User: The target is D-ribose pyranase from Shewanella halifaxensis: MNKHALLNADMNYLVATLGHTDEVAICDAGLPIPAAVQRIDLALTHGVPSFIATVKIWLASSQIEGVVLAQEFADVSPECHQALLVEIEAEQLATGRTFSIEYVSHEAFKQRTHNSRAVIRTGECTPYANVIFKTGVVF

The starting minibinder is: SEARRFTRLTQDTLKKMRELAQKYRARLSRDNWVESAQRLVAIAQKADAEGKSLDAIQDLLEVEFKAFVRRVEEERARAQ

Predicted complex (target, then binder):
Amino acid sequence: MNKHALLNADMNYLVATLGHTDEVAICDAGLPIPAAVQRIDLALTHGVPSFIATVKIWLASSQIEGVVLAQEFADVSPECHQALLVEIEAEQLATGRTFSIEYVSHEAFKQRTHNSRAVIRTGECTPYANVIFKTGVVF
Amino acid sequence: SEARRFTRLTQDTLKKMRELAQKYRARLSRDNWVESAQRLVAIAQKADAEGKSLDAIQDLLEVEFKAFVRRVEEERARAQ
């Protein structure tokens, strides 16, 4: 049994193979995922797994340096957006790092996912509950 | 918009909470910080849902932030 909280085999492989500045998206159940980008589909049913639960595991398993969000996420789904910010702030505190946080239009967000190493699909049904994490280094 | 100003108000307060804990090298666990941050966000969301003004929400957040400052200072003193 893996000693770390992340058990998903595809996500563990992804974490182990990420390079500096590689981007990984975690998305709601409805986000269009580009055909050429690896789809890691975790969705079981509505709300399972949740967006925040998936983000927490990702932050515990990987070093980030930046975050990209759609402005529509903050505007339309402020409760979920604020829950995400709490997790990002907690990670900055725990690591002593400051992450960049960039807001773009949802259309620009979708365009940016074409450059992602993978898109991790959750069961989240909250509108615009999507994030792109830019990979940092531990050294 | 009012929604964006509300969001920015809460974002700025969360940032102040993180910076304070970092400044004091507080021995606040990740879970304790998250609990404090979640309480602050819930207060803001409830006040917004009740129709309170942004000025009133800012005042409520300042009260909660001051309570957080006291908790950080108490934790720092206990660690000495």

Where do they meet?

Reply: Binder helices 1 and 2 lie against a largely helical stretch of the target, from A74 to A94, with the target's strand residue Y103 alongside. The site mixes hydrophobic L85, V86 and L93 with acidic D75, E87, E89 and E91. All structures and effects here are computed predictions, not measurements. Each mutant is built on and compared with the incumbent, the best design so far.

User: How does W33->M alter the interaction?

Reply: It is predicted to enhance it. On binder helix 2, tryptophan covers target V86, E89, A90 and L93, while methionine keeps to A90 and L93. Binder A3 and V34 gain contacts, and R4 loses its salt bridge to target D75. A slimmer, flexible side chain may let the helices settle better. This mutant becomes the incumbent.

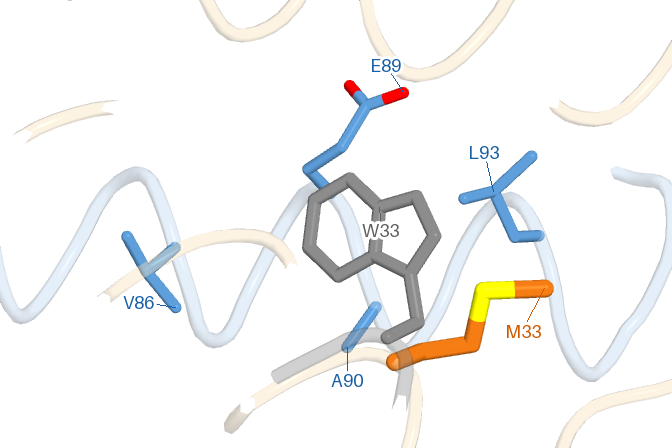
W33->M beside target V86, E89, A90 and L93, with the old side chain gray, the new one orange and target residues blue. The close-ups each come from a single predicted structure, whose polar contacts are dashed; only those that persist from model to model count as bonds in the text.

User: Does M33->V hurt binding?

Reply: Yes, predicted binding suffers badly, and no reliable pose emerges. Short, branched valine probably cannot reach target A90 and L93 as methionine does.

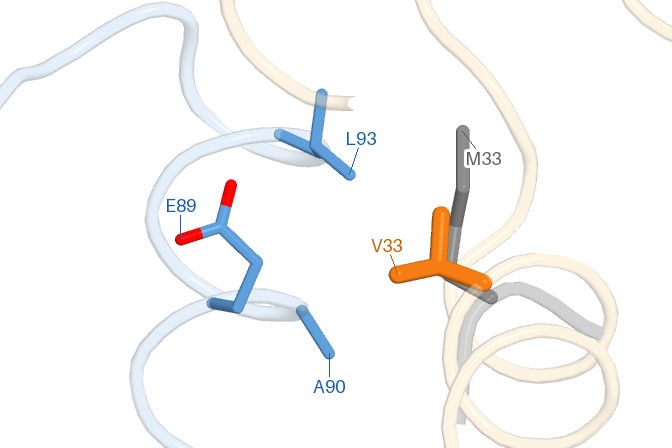
M33->V near target E89, A90 and L93.

User: Is L14->Q likely to gain or lose affinity?

Reply: It is predicted to lose a great deal. This helix 1 leucine rests against target L85, V86 and E89. The mutant's placement is uncertain, but a polar amide presumably suits that largely greasy patch poorly.

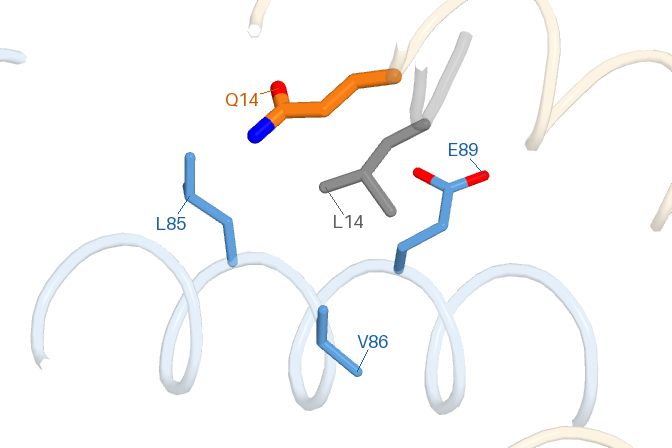
L14->Q laid onto the earlier pose, with target L85, V86 and E89.

User: Which way does binding move with F6->L?

Reply: Sharply downward, in the prediction. The helix 1 ring lies against target P78 and Q82, whereas leucine makes no lasting contact. Binder R4 regains its salt bridge, but L14 loses target L85 and V86, suggesting that the ring steadies packing farther along the helix.

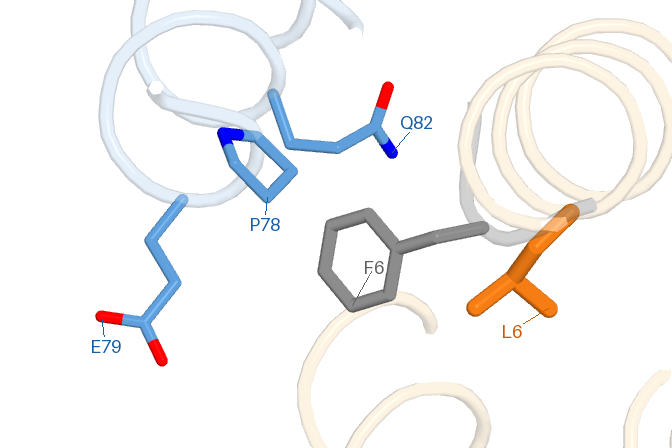
F6->L near target P78, E79 and Q82.

User: Would the binder hold on more firmly with A3->F?

Reply: No, the expected hold is far weaker, with no dependable pose. Alanine, near the start of helix 1, sits against target D75, where a large ring may be hard to accommodate.

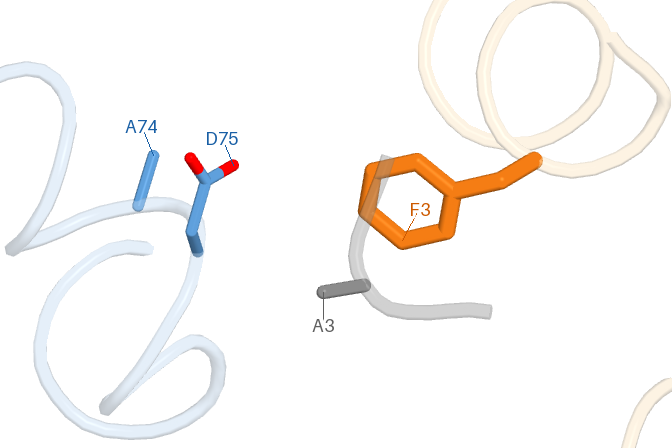
A3->F laid onto the earlier pose, with target A74 and D75.

User: What does R18->L do to the interaction?

Reply: It greatly diminishes the predicted interaction and leaves the pose unresolved. This helix 1 arginine lies along target E89 and L93 and forms a salt bridge with E89. Leucine offers hydrophobic surface but no charge, which may explain the loss.

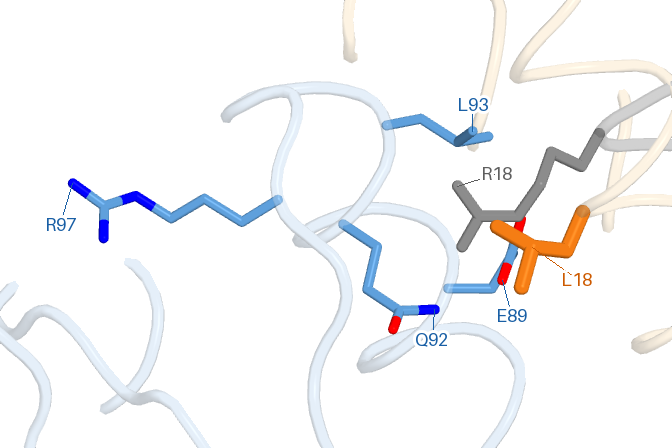
R18->L among target E89, Q92, L93 and R97.

User: Is R30->H harmful?

Reply: Yes, severely so in the prediction, which gives no trustworthy pose. From helix 2, arginine forms salt bridges with target E87 and E91 and hydrogen-bonds to the E87 backbone. Histidine is shorter and mostly neutral, so it probably cannot serve this acidic patch.

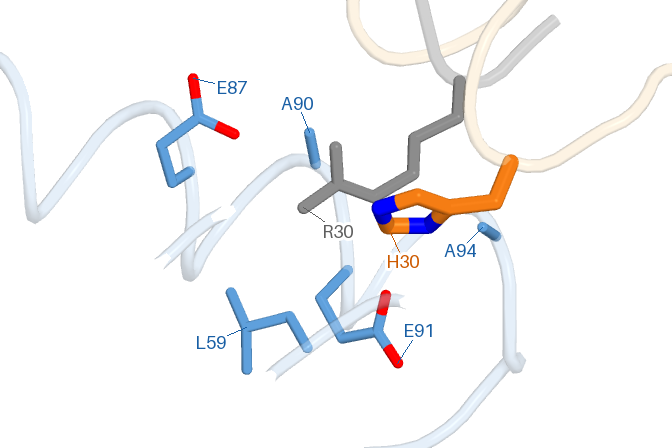
R30->H near target E87, A90 and E91.

User: Should V34->A gain or lose affinity?

Reply: A large loss is expected. The helix 2 valine nestles against target V86 and E87. With alanine, the binder adopts a different pose, and this position meets target A94 instead. Valine's bulk seems to help keep the helix in register.

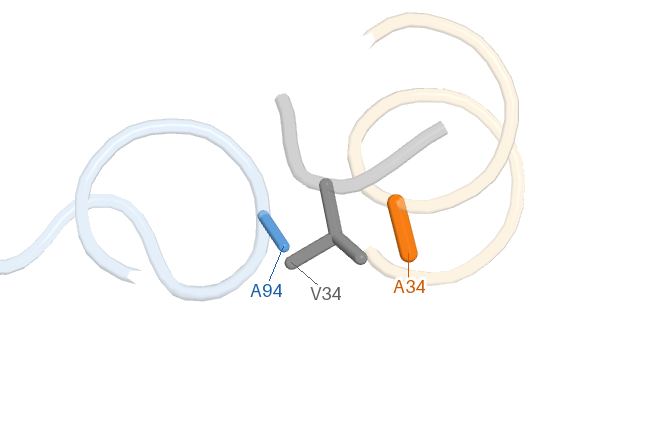
V34->A by target A94, with the old binder laid onto the new pose.

User: In which direction does L14->R take binding?

Reply: Predicted binding falls steeply. Arginine gives up leucine's packing on target L85 and V86 and only grazes E89. The pose shifts, and binder R30 loses its salt bridge to target E87. A nearby acid apparently cannot make up for the lost hydrophobic fit.

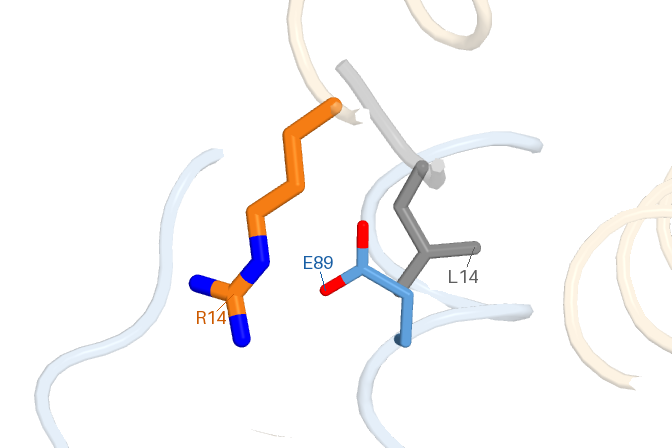
L14->R by target E89, with the old binder laid onto the new pose.

User: Would A3->I give a firmer hold?

Reply: No, a much weaker one is predicted, without a credible pose. Like phenylalanine, isoleucine may crowd the spot where alanine meets target D75.

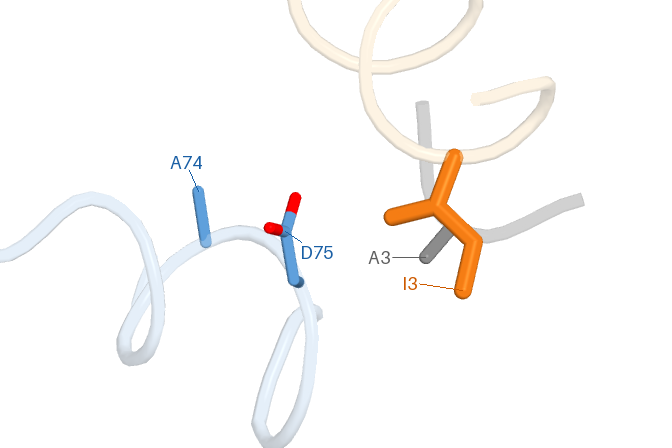
A3->I beside target A74 and D75.

User: How does L14->W affect the interaction?

Reply: The modelled interaction is greatly diminished. Tryptophan touches target E89 but loses L85 and V86. The binder shifts, breaking the bridge from its R30 to target E87. Size and shape therefore seem to matter here as well as hydrophobicity.

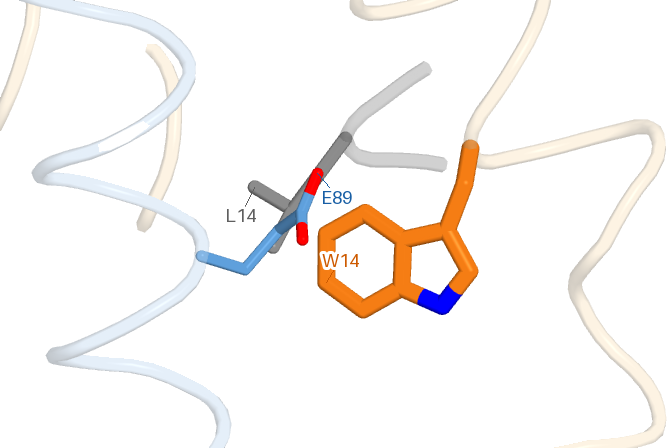
L14->W by target E89, with the old binder laid onto the new pose.

User: Does R18->Y damage binding?

Reply: Yes, the predicted damage is heavy, and the pose is uncertain. Tyrosine can pack and hydrogen-bond, but like leucine it cannot form a salt bridge with target E89, which again points to the charge.

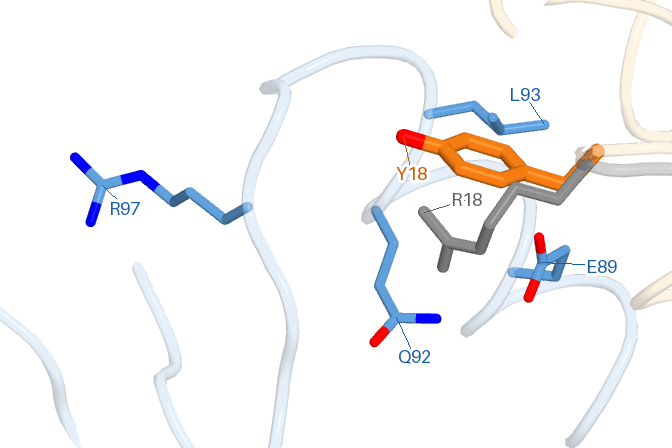
R18->Y laid onto the earlier pose, with target E89, Q92, L93 and R97.

User: Is affinity likely to rise or fall with T7->I?

Reply: It is predicted to fall a long way, with no reliable placement. This helix 1 threonine only brushes target A74 and H81, so its contacts do not explain so large an effect.

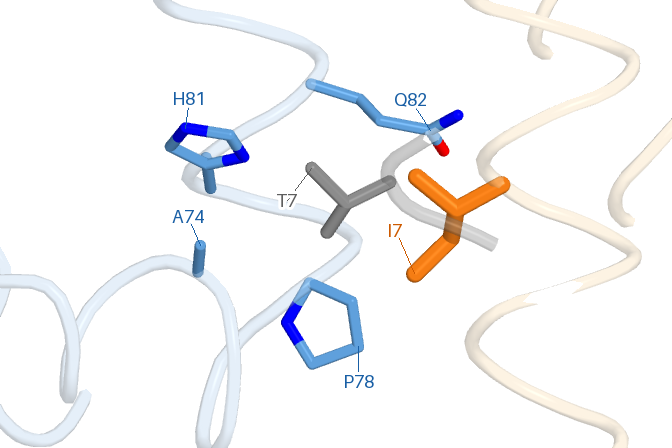
T7->I near target A74, P78, H81 and Q82.

User: Which way does V41->L move binding?

Reply: Strongly upward, by prediction. Both side chains reach from helix 2 to target Q82. Binder A3 gains target P78, R30 gains A90, and R4 regains its salt bridge with D75, although binder V34 loses target E87 and Q45 loses its hydrogen bond to Q82. Longer leucine may fill the gap better and reseat the binder. This mutant, which retains M33, is the new incumbent.

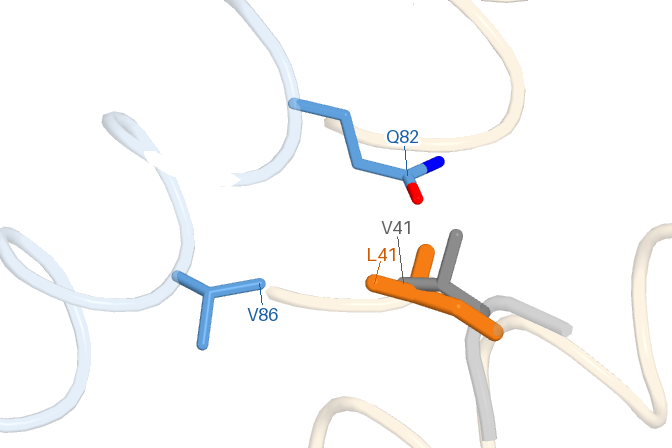
V41->L beside target Q82 and V86.

User: Would the binder grip more firmly with A3->Y?

Reply: No, less firmly, according to the prediction. Tyrosine touches target D75 and P78 just as alanine does, so the contacts alone do not explain the decline. The extra bulk reaches no new partner.

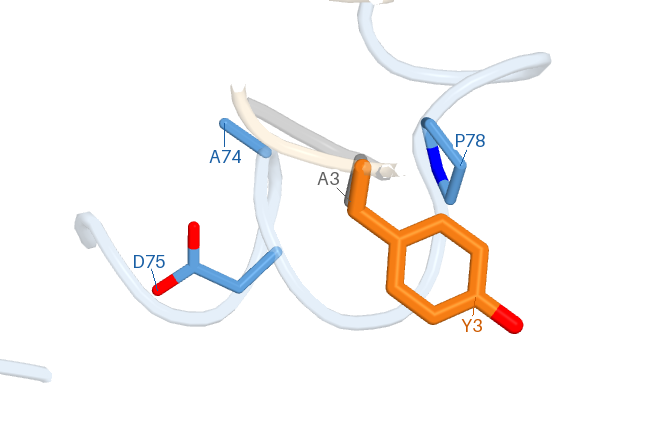
A3->Y beside target A74, D75 and P78.

User: How does Q11->F alter the interaction?

Reply: The predicted interaction is about the same. On helix 1, glutamine skims target L85 and Y103, while phenylalanine packs against both. The ring suits those neighbours but brings no clear benefit, so the incumbent keeps Q11.

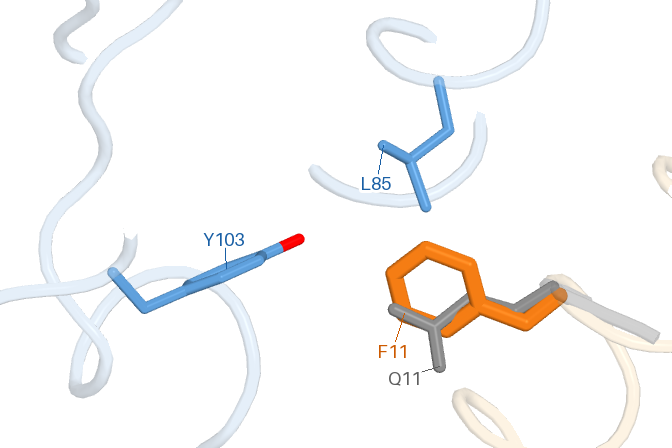
Q11->F beside target L85 and Y103.

User: Does R30->K hurt?

Reply: No, predicted binding is essentially unchanged. Lysine loses arginine's bonds to target E87 but keeps the E91 salt bridge and packing on A90. Given the histidine result, a long, positive side chain seems to be what counts. The incumbent keeps R30.

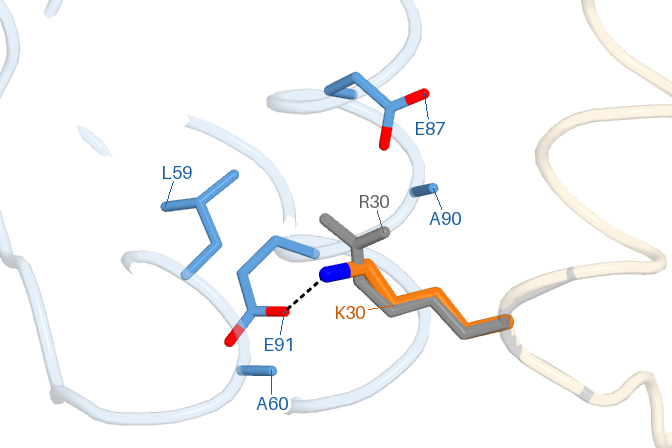
R30->K near target E87, A90 and E91.

User: Is R4->E likely to gain or lose affinity?

Reply: Neither, as affinity is expected to hold. On helix 1, the salt bridge to target D75 gives way to a like charge close by. Perhaps water screens this end of the interface, making the pairing unimportant. The incumbent keeps R4.

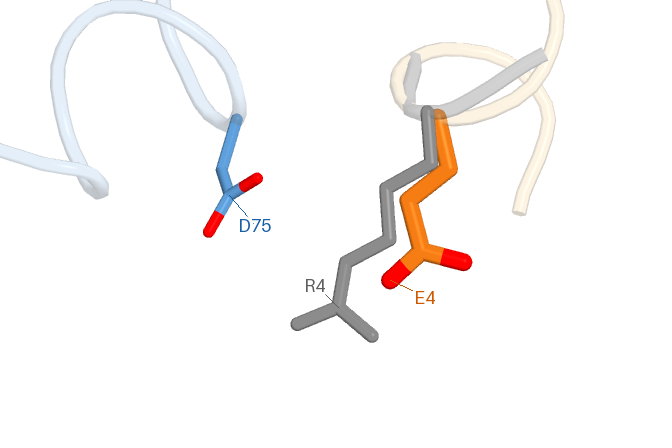
R4->E beside target D75.

User: Where does F6->V send binding?

Reply: Far downward, in the prediction. The incumbent's ring spans target P78, E79 and Q82, while valine holds no steady contact. The pose shifts, and binder T10 loses its hydrogen bond to target Q82. Like leucine, valine appears too small to stand in for the ring.

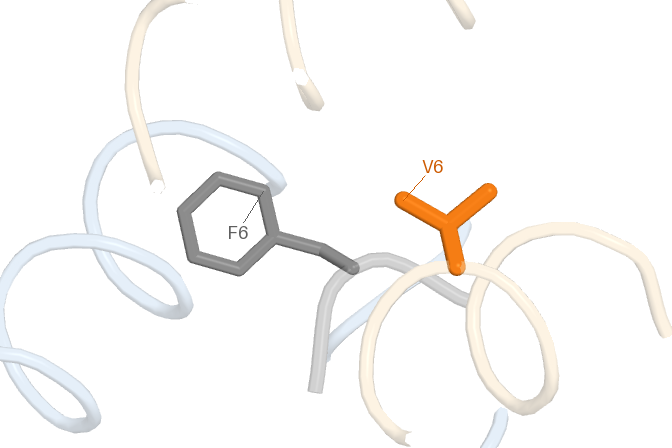
F6->V, with the old binder laid onto the new pose and no target residue close enough to draw.

User: Which design is best overall?

Reply: The one carrying W33->M + V41->L. It has a confidently modelled interface and is predicted to bind far better than the start. Its sequence is: SEARRFTRLTQDTLKKMRELAQKYRARLSRDNMVESAQRLLAIAQKADAEGKSLDAIQDLLEVEFKAFVRRVEEERARAQ

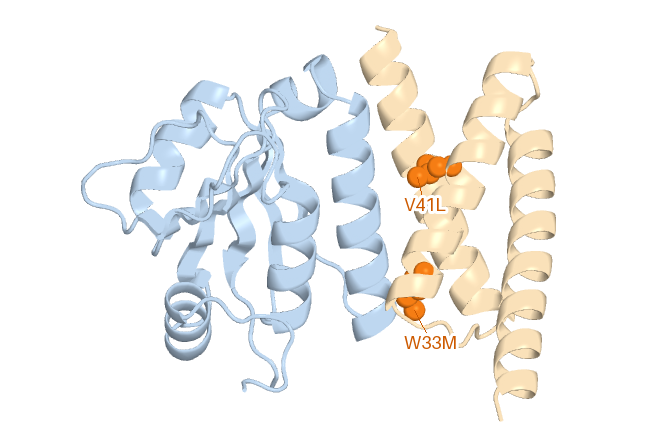
The final complex, with the target pale blue, the binder pale orange and side chains that differ from the start as orange spheres.

User: What does this target want from a binder?

Reply: The predictions favor well-fitted hydrophobic side chains flanked by positive charges. On helix 1, that means a phenylalanine ring at 6 over target P78, E79 and Q82, leucine at 14 against L85 and V86, and arginine at 18 paired with E89. On helix 2, they favor arginine or lysine at 30 by target E91, flexible methionine at 33 over A90 and L93, valine at 34 against V86, and leucine at 41 against Q82.

Binder positions 4 and 11 tolerate the replacements tried, so not every salt bridge or added contact counts. The predictions argue against bulk at 3, isoleucine at 7, polar or oversized residues at 14, smaller side chains at 6 or 34, valine at 33, and losing the positive charge at 18 or 30.